# Designing a minibinder against an Apple domain

A phenylalanine sits in a loop of the Apple domain-containing protein from Nippostrongylus brasiliensis, with a valine and a tyrosine nearby and polar residues around them. This site was the target for a 94-residue minibinder. All structures and binding effects described here were computed, and none was measured.

Target sequence: MRKAQRYLVGFEERTMNGTDLNGCFQGCLQATAFYCASVNYSDKKKLCTLNGGNLHLNDVQLQPSKMFDYYENQCNLDQNSRKGTVE

Starting binder: NEVERRAKELGVRIKAADIPIRGIKHLRVVMYYKNYVIAALYNKKTGELKIVSLDLEKEELSDRARIKIPYSKDKIMEEALEVVLEIRKELENQ

This is the structural model for those sequences.
């Protein structure tokens, strides 16, 4: 899932510079030290942030962004956010 | 409450929520100050507090804190407010 011109703040686990979008996704899929639930990516900055959370967590909102897009890793979306929202 | 009183004086809006992430309880505190978003995430299992700020105009993220402390909602909110004060000082130097 993609949310254009949005940034998830506060769940950053890793930042990669000089990355294209495919490299950003590969970094997320290959993360072993944490579960990568989403990424913020800017093609203009070549900047990828790997997030340990997503927008479905309790009381989480995306920030507007001119240069970033938000992408979710959808493999475990429902396990992480919807059923555990109020915990 | 003292942190909320100080925040109001500074023009800071606060949101706080307990959130579970993969079964681990966290406290998330978000403060909105001018064009900045300050986000603090406290892991209740490890005691780690991470605070970042995002400049919404420049779209620049800054690592502000990574510390380990015993759980205290008031203390965590105080740490986040201290970041707001740092940003205020930075803005005064521009």
């Amino acid at each position: 899932m993609r949310k254009a011109q949005r940034y998830l703040v506060g769940f950053e686990e890793r930042t990669m510079n000089g990355t294209d979008l495919n490299g950003c996704f590969q970094g997320c899929l290959q993360a072993t030290a944490f579960y990568c639930a989403s990424v913020n990516y800017s093609d203009k900055k070549k900047l990828c942030t790997l997030n340990g959370g997503n927008l479905h967590l309790n009381d989480v909102q995306l920030q507007p962004s001119k240069m970033f897009d938000y992408y979710e890793n959808q493999c475990n979306l429902d396990q992480n956010s919807r059923k555990g929202t109020v915990e | 409450n003292e942190v909320e009183r100080r925040a109001k004086e500074l023009g800071v809006r606060i949101k706080a929520a307990d959130i579970p992430i993969r079964g681990i309880k966290h406290l998330r505190v978000v403060m909105y100050y001018k064009n900045y978003v300050i986000a603090a995430l406290y892991n209740k299992k490890t005691g780690e507090l991470k605070i970042v700020s995002l400049d919404l105009e420049k779209e620049e993220l800054s690592d502000r804190a990574r510390i380990k402390i015993p759980y205290s909602k008031d203390k965590i909110m105080e740490e986040a407010l201290e970041v707001v004060l740092e940003i205020r000082k930075e803005l005064e130097n521009q």

In the starting model, that phenylalanine, target F11, lay against binder I19, I21, R28 and L41. Each round mutated the best design so far, called the parent, and was compared with it.

## The strands facing target V9 and F11

In round 1, giving the binder E4I+V52S+L56Q+L61V improved predicted binding. Binder V52 and L56 had only grazed the target, whereas S52 hydrogen-bonded to target E12 and Q56 to the target's P64 backbone. Binder position 61 moved from target E12 to Y7, a more natural partner for a nonpolar side chain. Position 4 made no lasting contact either way. No mutation could be credited alone, and all four entered the new parent.

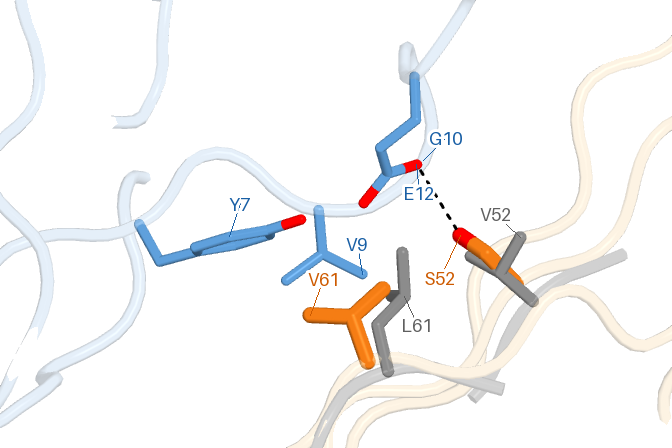
V52S and L61V near target Y7, V9, G10 and E12, with old side chains gray, new ones orange and target residues blue. Only one of the repeated predictions is pictured each time, with dashes for its possible hydrogen bonds; the discussion ignores those that don't recur across predictions.

When round 2 introduced L41K+E59R, we saw much looser predicted binding. The variant had no reliable pose. Binder L41 had rested on target F11, and E59 on target S65, K66 and M67. Burying lysine beside the ring may have been costly, as may placing arginine near the target's lysines.

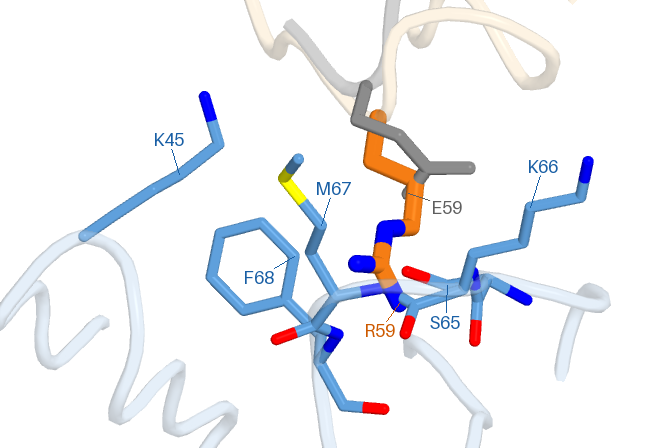
E59R, laid onto the parent's pose, near target K45, S65, K66 and M67.

The thing to know about P20T+R28W, in round 3, was that it greatly weakened the modelled interaction. Tryptophan touched target F11 and V60 but lacked arginine's hydrogen bond to the target's V9 backbone. Binder D18 also lost its backbone bond to target N58, while binder position 20 stayed peripheral.

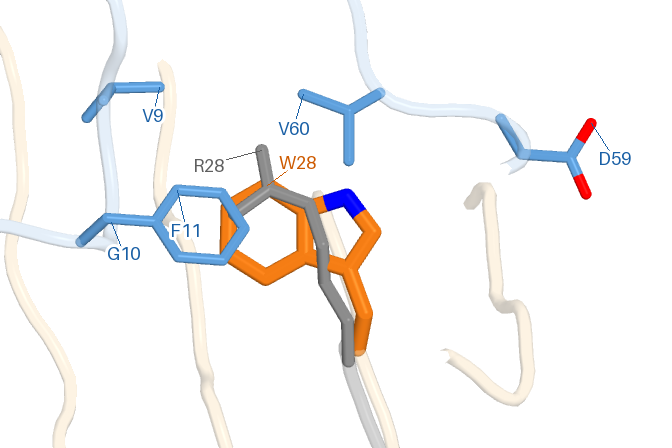
R28W beside target V9, F11 and V60.

Given L54A+E59R in round 4, the binder was expected to bind far worse. It could not be placed with confidence. Binder L54 had covered target Y7 and V9, which alanine was probably too short to do, although E59R was also a suspect.

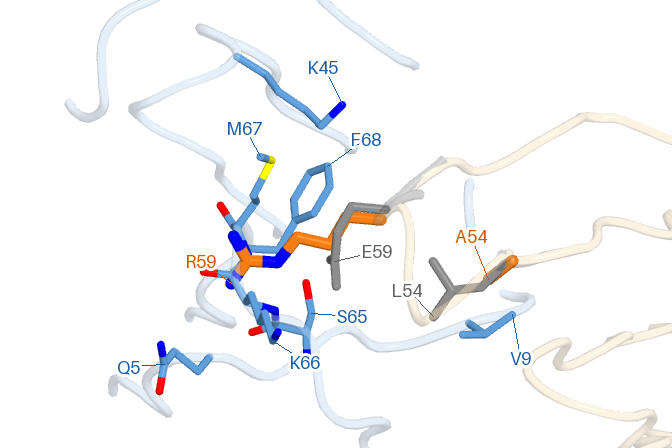
E59R and L54A, overlaid on the parent's pose, with target V9, K45, S65 and M67.

Introducing D18E+R28Q in round 5 loosened computed binding sharply. Binder E18 lost the backbone bond to target N58. Binder Q28 hydrogen-bonded to target N58 and Q61 but left V9 and F11, apparently a poor exchange. Farther away, binder L54 slipped off target Y7, and binder Q56 released target P64.

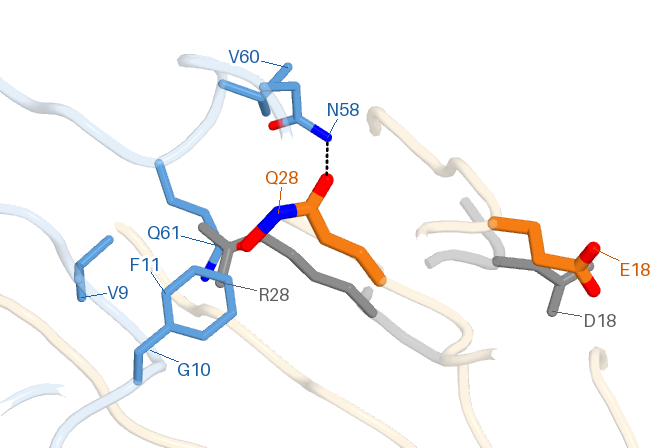
R28Q and D18E with target V9, F11, N58 and Q61.

## The polar rim and the nonpolar patch

Round 6 brought K50R+Q56E, which weakened the predicted interaction. Arginine preserved lysine's salt bridge to target E13. Binder E56 bonded to target Q63 instead of the P64 backbone, and binder L54 lost target V9. Glutamine can donate a hydrogen bond to a backbone carbonyl and charged glutamate cannot, which may explain the decline.

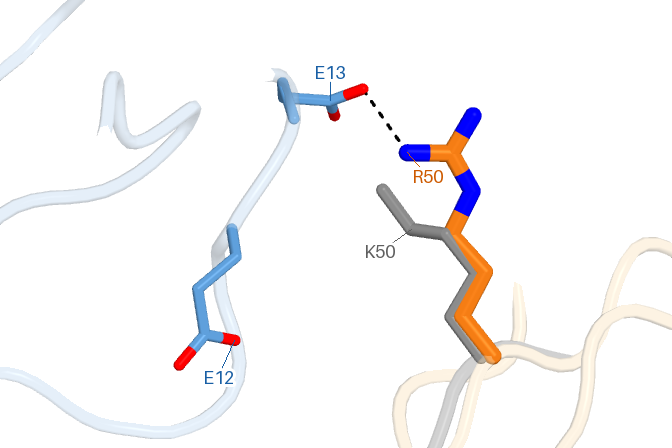
K50R next to target E12 and E13.

With I19L+E59A in round 7, the binder was predicted to bind about as well as the parent. Binder L19 kept target F11 and N58 and added L57, though binder D18 lost its backbone bond. Binder A59 gave up hydrogen bonds to target S65 and K66 but kept the backbone bond to K45 and lay against M67 and F68. The glutamate therefore looked dispensable, unless leucine compensated. The parent was retained.

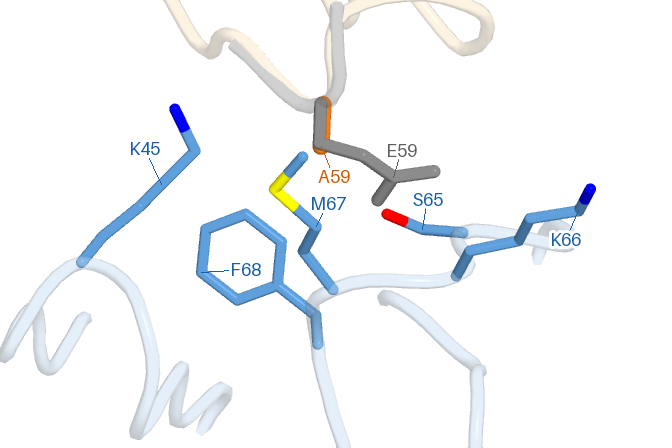
E59A among target K45, S65, K66, M67 and F68.

When A39G+L54I arrived in round 8, modelled binding became much looser. Both original side chains had pressed against target V9. Glycine hardly reached it, and isoleucine held only target Y7. Uncovering the valine probably cost more than a new contact between binder V61 and target F68 returned.

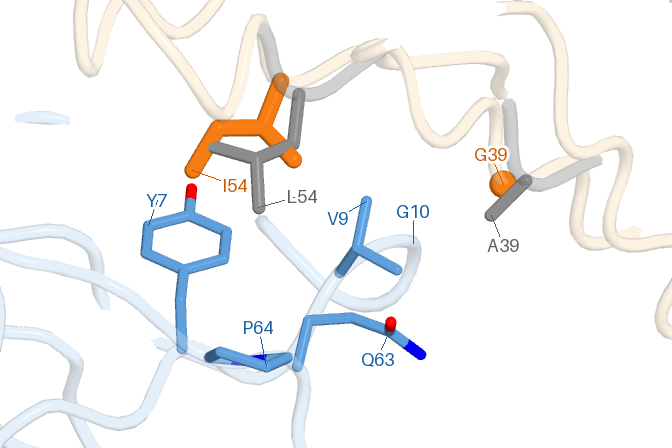
L54I and A39G around target Y7, V9 and G10.

The predicted effect of I19L+Q56E in round 9 was a weaker interaction. As in round 7, binder L19 added target L57 and binder D18 lost its bond. Binder E56 merely brushed target Q63 and P64. Because I19L had appeared in a neutral variant, the missing glutamine hydrogen bond was the likelier cause.

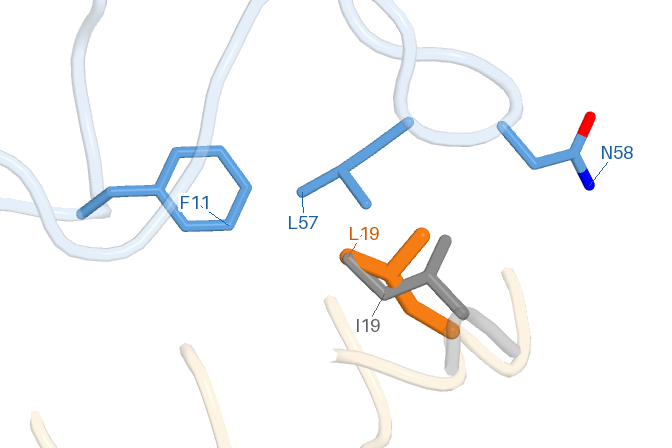
I19L beside target F11, L57 and N58.

## Around target Y7 and E12

Given D18N+V61R in round 10, the binder was expected to bind worse. Binder N18 kept the backbone bond to target N58. Binder R61 left target Y7 for a salt bridge with E12, while hydrogen bonds from binder S52, Q56 and E59 to target E12, P64 and K45, respectively, disappeared. The charge pair seemingly did not repay those losses.

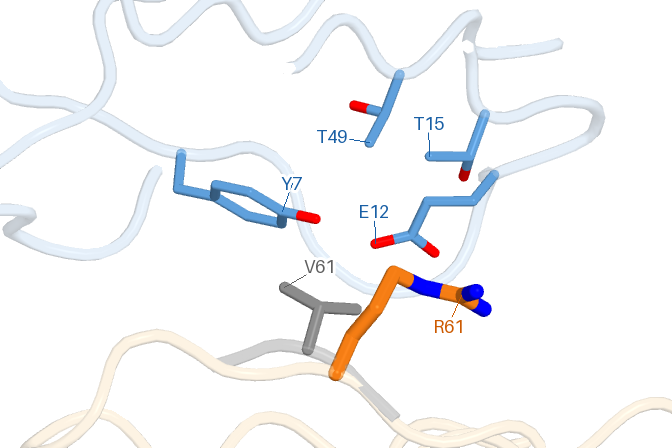
V61R with target Y7, E12, T15 and T49.

With V37T+K50Y+L54A+V61I in round 11, we saw far looser predicted binding. No dependable pose emerged to explain it. In the parent, binder V37, L54 and V61 had together covered target V9 and Y7, and binder K50 had paired with target E13, so both packing and charge pairing were at stake.

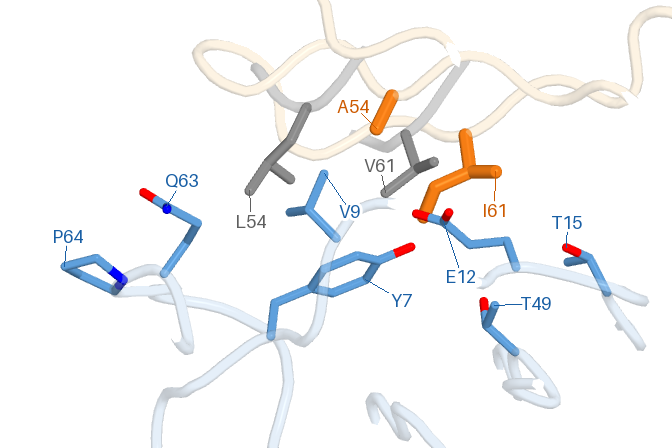
V61I and L54A near target Y7, V9 and E12.

What stood out about L54V+V61E in round 12 was a much weaker modelled interaction. The shorter binder V54 reached target V9 but no longer Y7. Binder E61 hydrogen-bonded to that tyrosine instead of packing against it, and sat close to target E12, where like charges probably repelled. The bonds to target P64 and K45 were lost too.

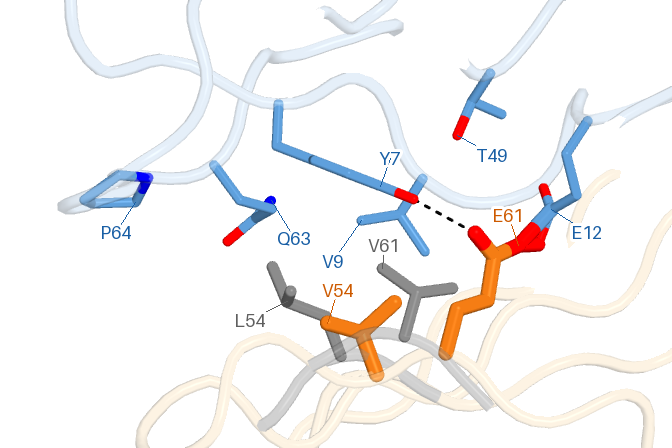
V61E and L54V beside target Y7, V9 and E12.

Once given K15R+I19L+K58F+E59S in round 13, the binder was predicted to bind far worse. Two formerly marginal binder positions engaged: R15 paired with target D59, and F58 lay against target Y7, V9, Q63, S65 and F68. But the pose shifted. Binder S59 bonded to target K45 without holding the S65 loop, and binder L19, V37, A39 and S52 lost target N58, Q63, V9 and E12, respectively. The bulky ring may have displaced the existing fit.

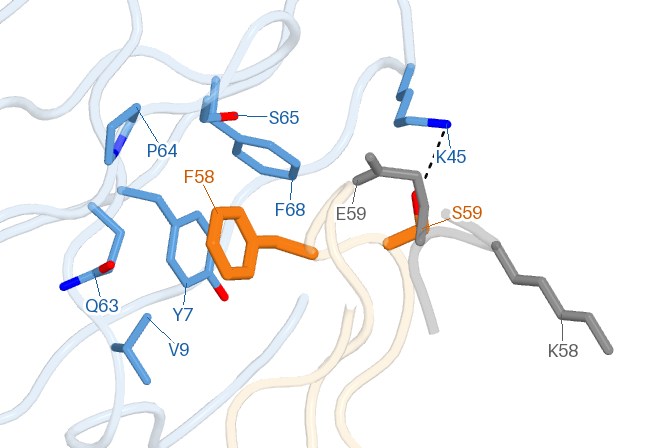
E59S and K58F, with the old binder laid onto the new pose, near target Y7, V9, K45 and F68.

## The binder's first three strands

Introducing R28K+K50R in round 14 loosened computed binding greatly. Binder R50 kept the salt bridge to target E13. Binder K28 still touched target F11 but missed the V9 backbone, and binder I19 slid from target F11 to L57. K50R had accompanied a smaller decline in round 6, suggesting that positive charge alone could not replace binder R28.

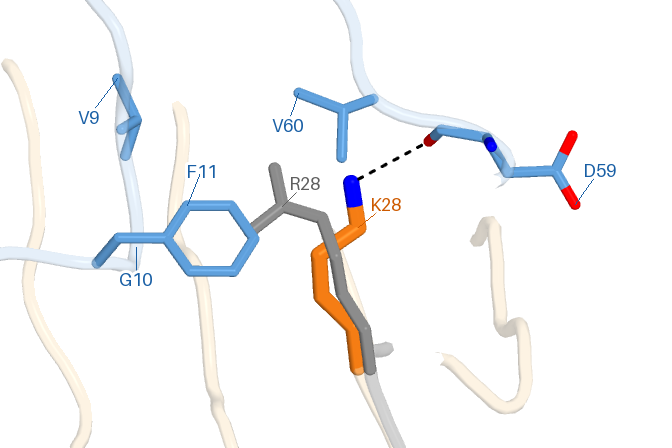
R28K near target V9, G10 and F11.

The thing to know about P20N+Y36N, in round 15, was that it strengthened the predicted interaction. Direct contacts did not explain this: binder position 20 still only skimmed target L57, and binder position 36 had no stable partner before or after. Elsewhere, binder S52 gained a hydrogen bond to the target's G10 backbone and binder V61 reached target F68, perhaps through a subtle settling of the strands. Both mutations were carried forward.

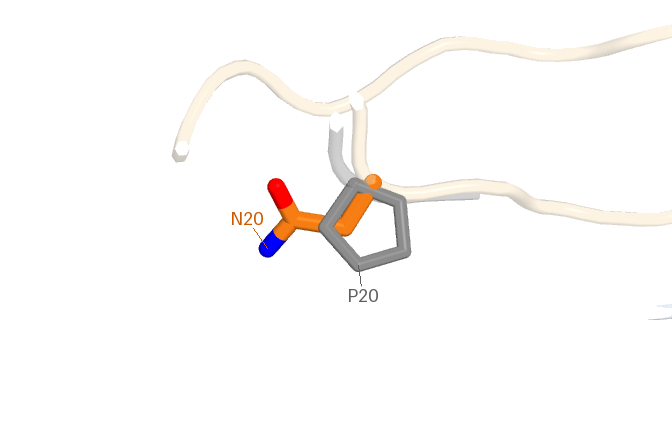
P20N, with no target residue close enough to be drawn.

Given R28L+L41I+Q56F+E59M in round 16, the binder was expected to bind far worse than its new parent. No trustworthy pose was found. The mutations removed side chains that had hydrogen-bonded to target V9, P64 and S65 and reshaped the packing around F11, so the cause could not be isolated.

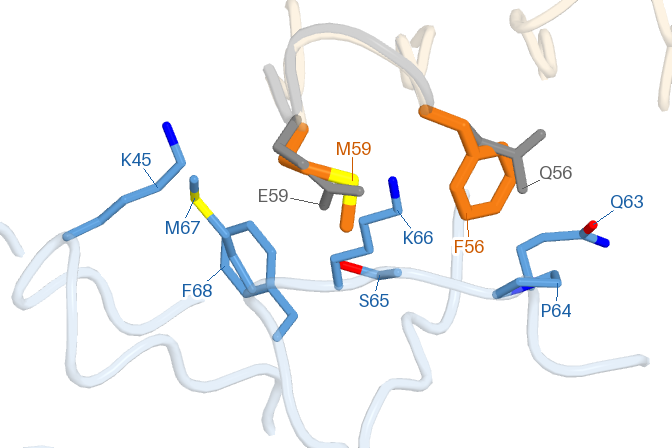
E59M and Q56F, laid onto the parent's pose, near target K45, P64, S65 and M67.

When round 17 introduced R22I+R28M, we saw much looser modelled binding. Binder I22 still leaned on target Y35. Binder M28 touched target G10, F11 and Q61, but its side chain could not donate the bond to the V9 backbone. Binder K15, A17 and I19 lost their holds on target Q61, D59 and N58, respectively, although binder Y32 gained a bond to the target's V60 backbone.

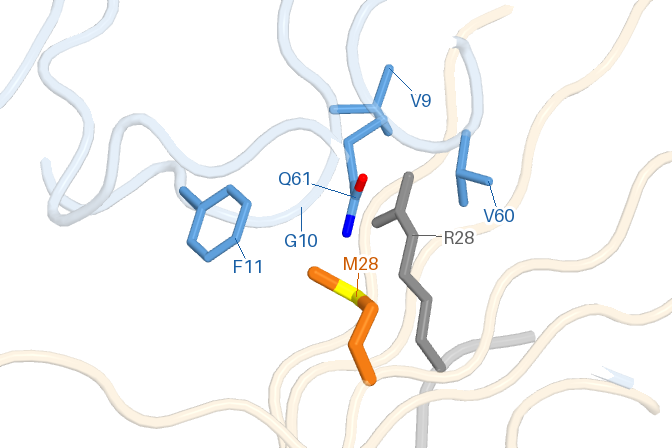
R28M beside target V9, G10, F11 and Q61.

## The whole interface

The best design came from round 15. It carried E4I+P20N+Y36N+V52S+L56Q+L61V, had a confidently modelled interface and was predicted to bind far better than the start.

Final binder: NEVIRRAKELGVRIKAADINIRGIKHLRVVMYYKNNVIAALYNKKTGELKISSLDQEKEEVSDRARIKIPYSKDKIMEEALEVVLEIRKELENQ

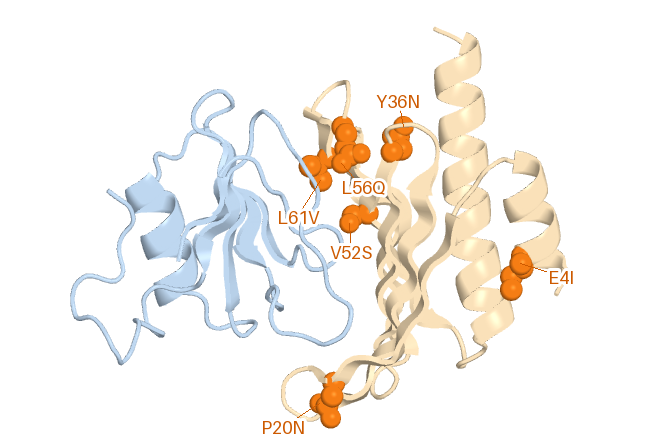
The final complex, with the target pale blue, the binder pale orange and side chains that differ from the start as orange spheres.

The predictions favored nonpolar cover for the target's hydrophobic residues: binder I19, I21 and L41 around target F11, and binder V37, A39, L54 and V61 across target V9, Y7 and F68. Leucine appeared tolerable at binder position 19, but every variant with a shorter or beta-branched residue at 54 fared far worse. So did every variant lacking binder R28, probably because arginine both lay against target F11 and bonded to the V9 backbone. These remained inferences, since no mutation was tested alone.

Around that core, the predictions favored binder S52 for hydrogen bonds to target G10 and E12, a donor such as binder Q56 for the target's P64 backbone, and a positive residue at binder position 50 for target E13. Binder position 59 seemed to accept glutamate or alanine, both of which could keep the backbone bond to target K45. On the binder, the predictions argued against lysine at 41, glutamate at 56, a bulky ring at 58, arginine at 59 and either charge at 61, and against new contacts gained at the expense of the grip on target Y7, V9 and F11.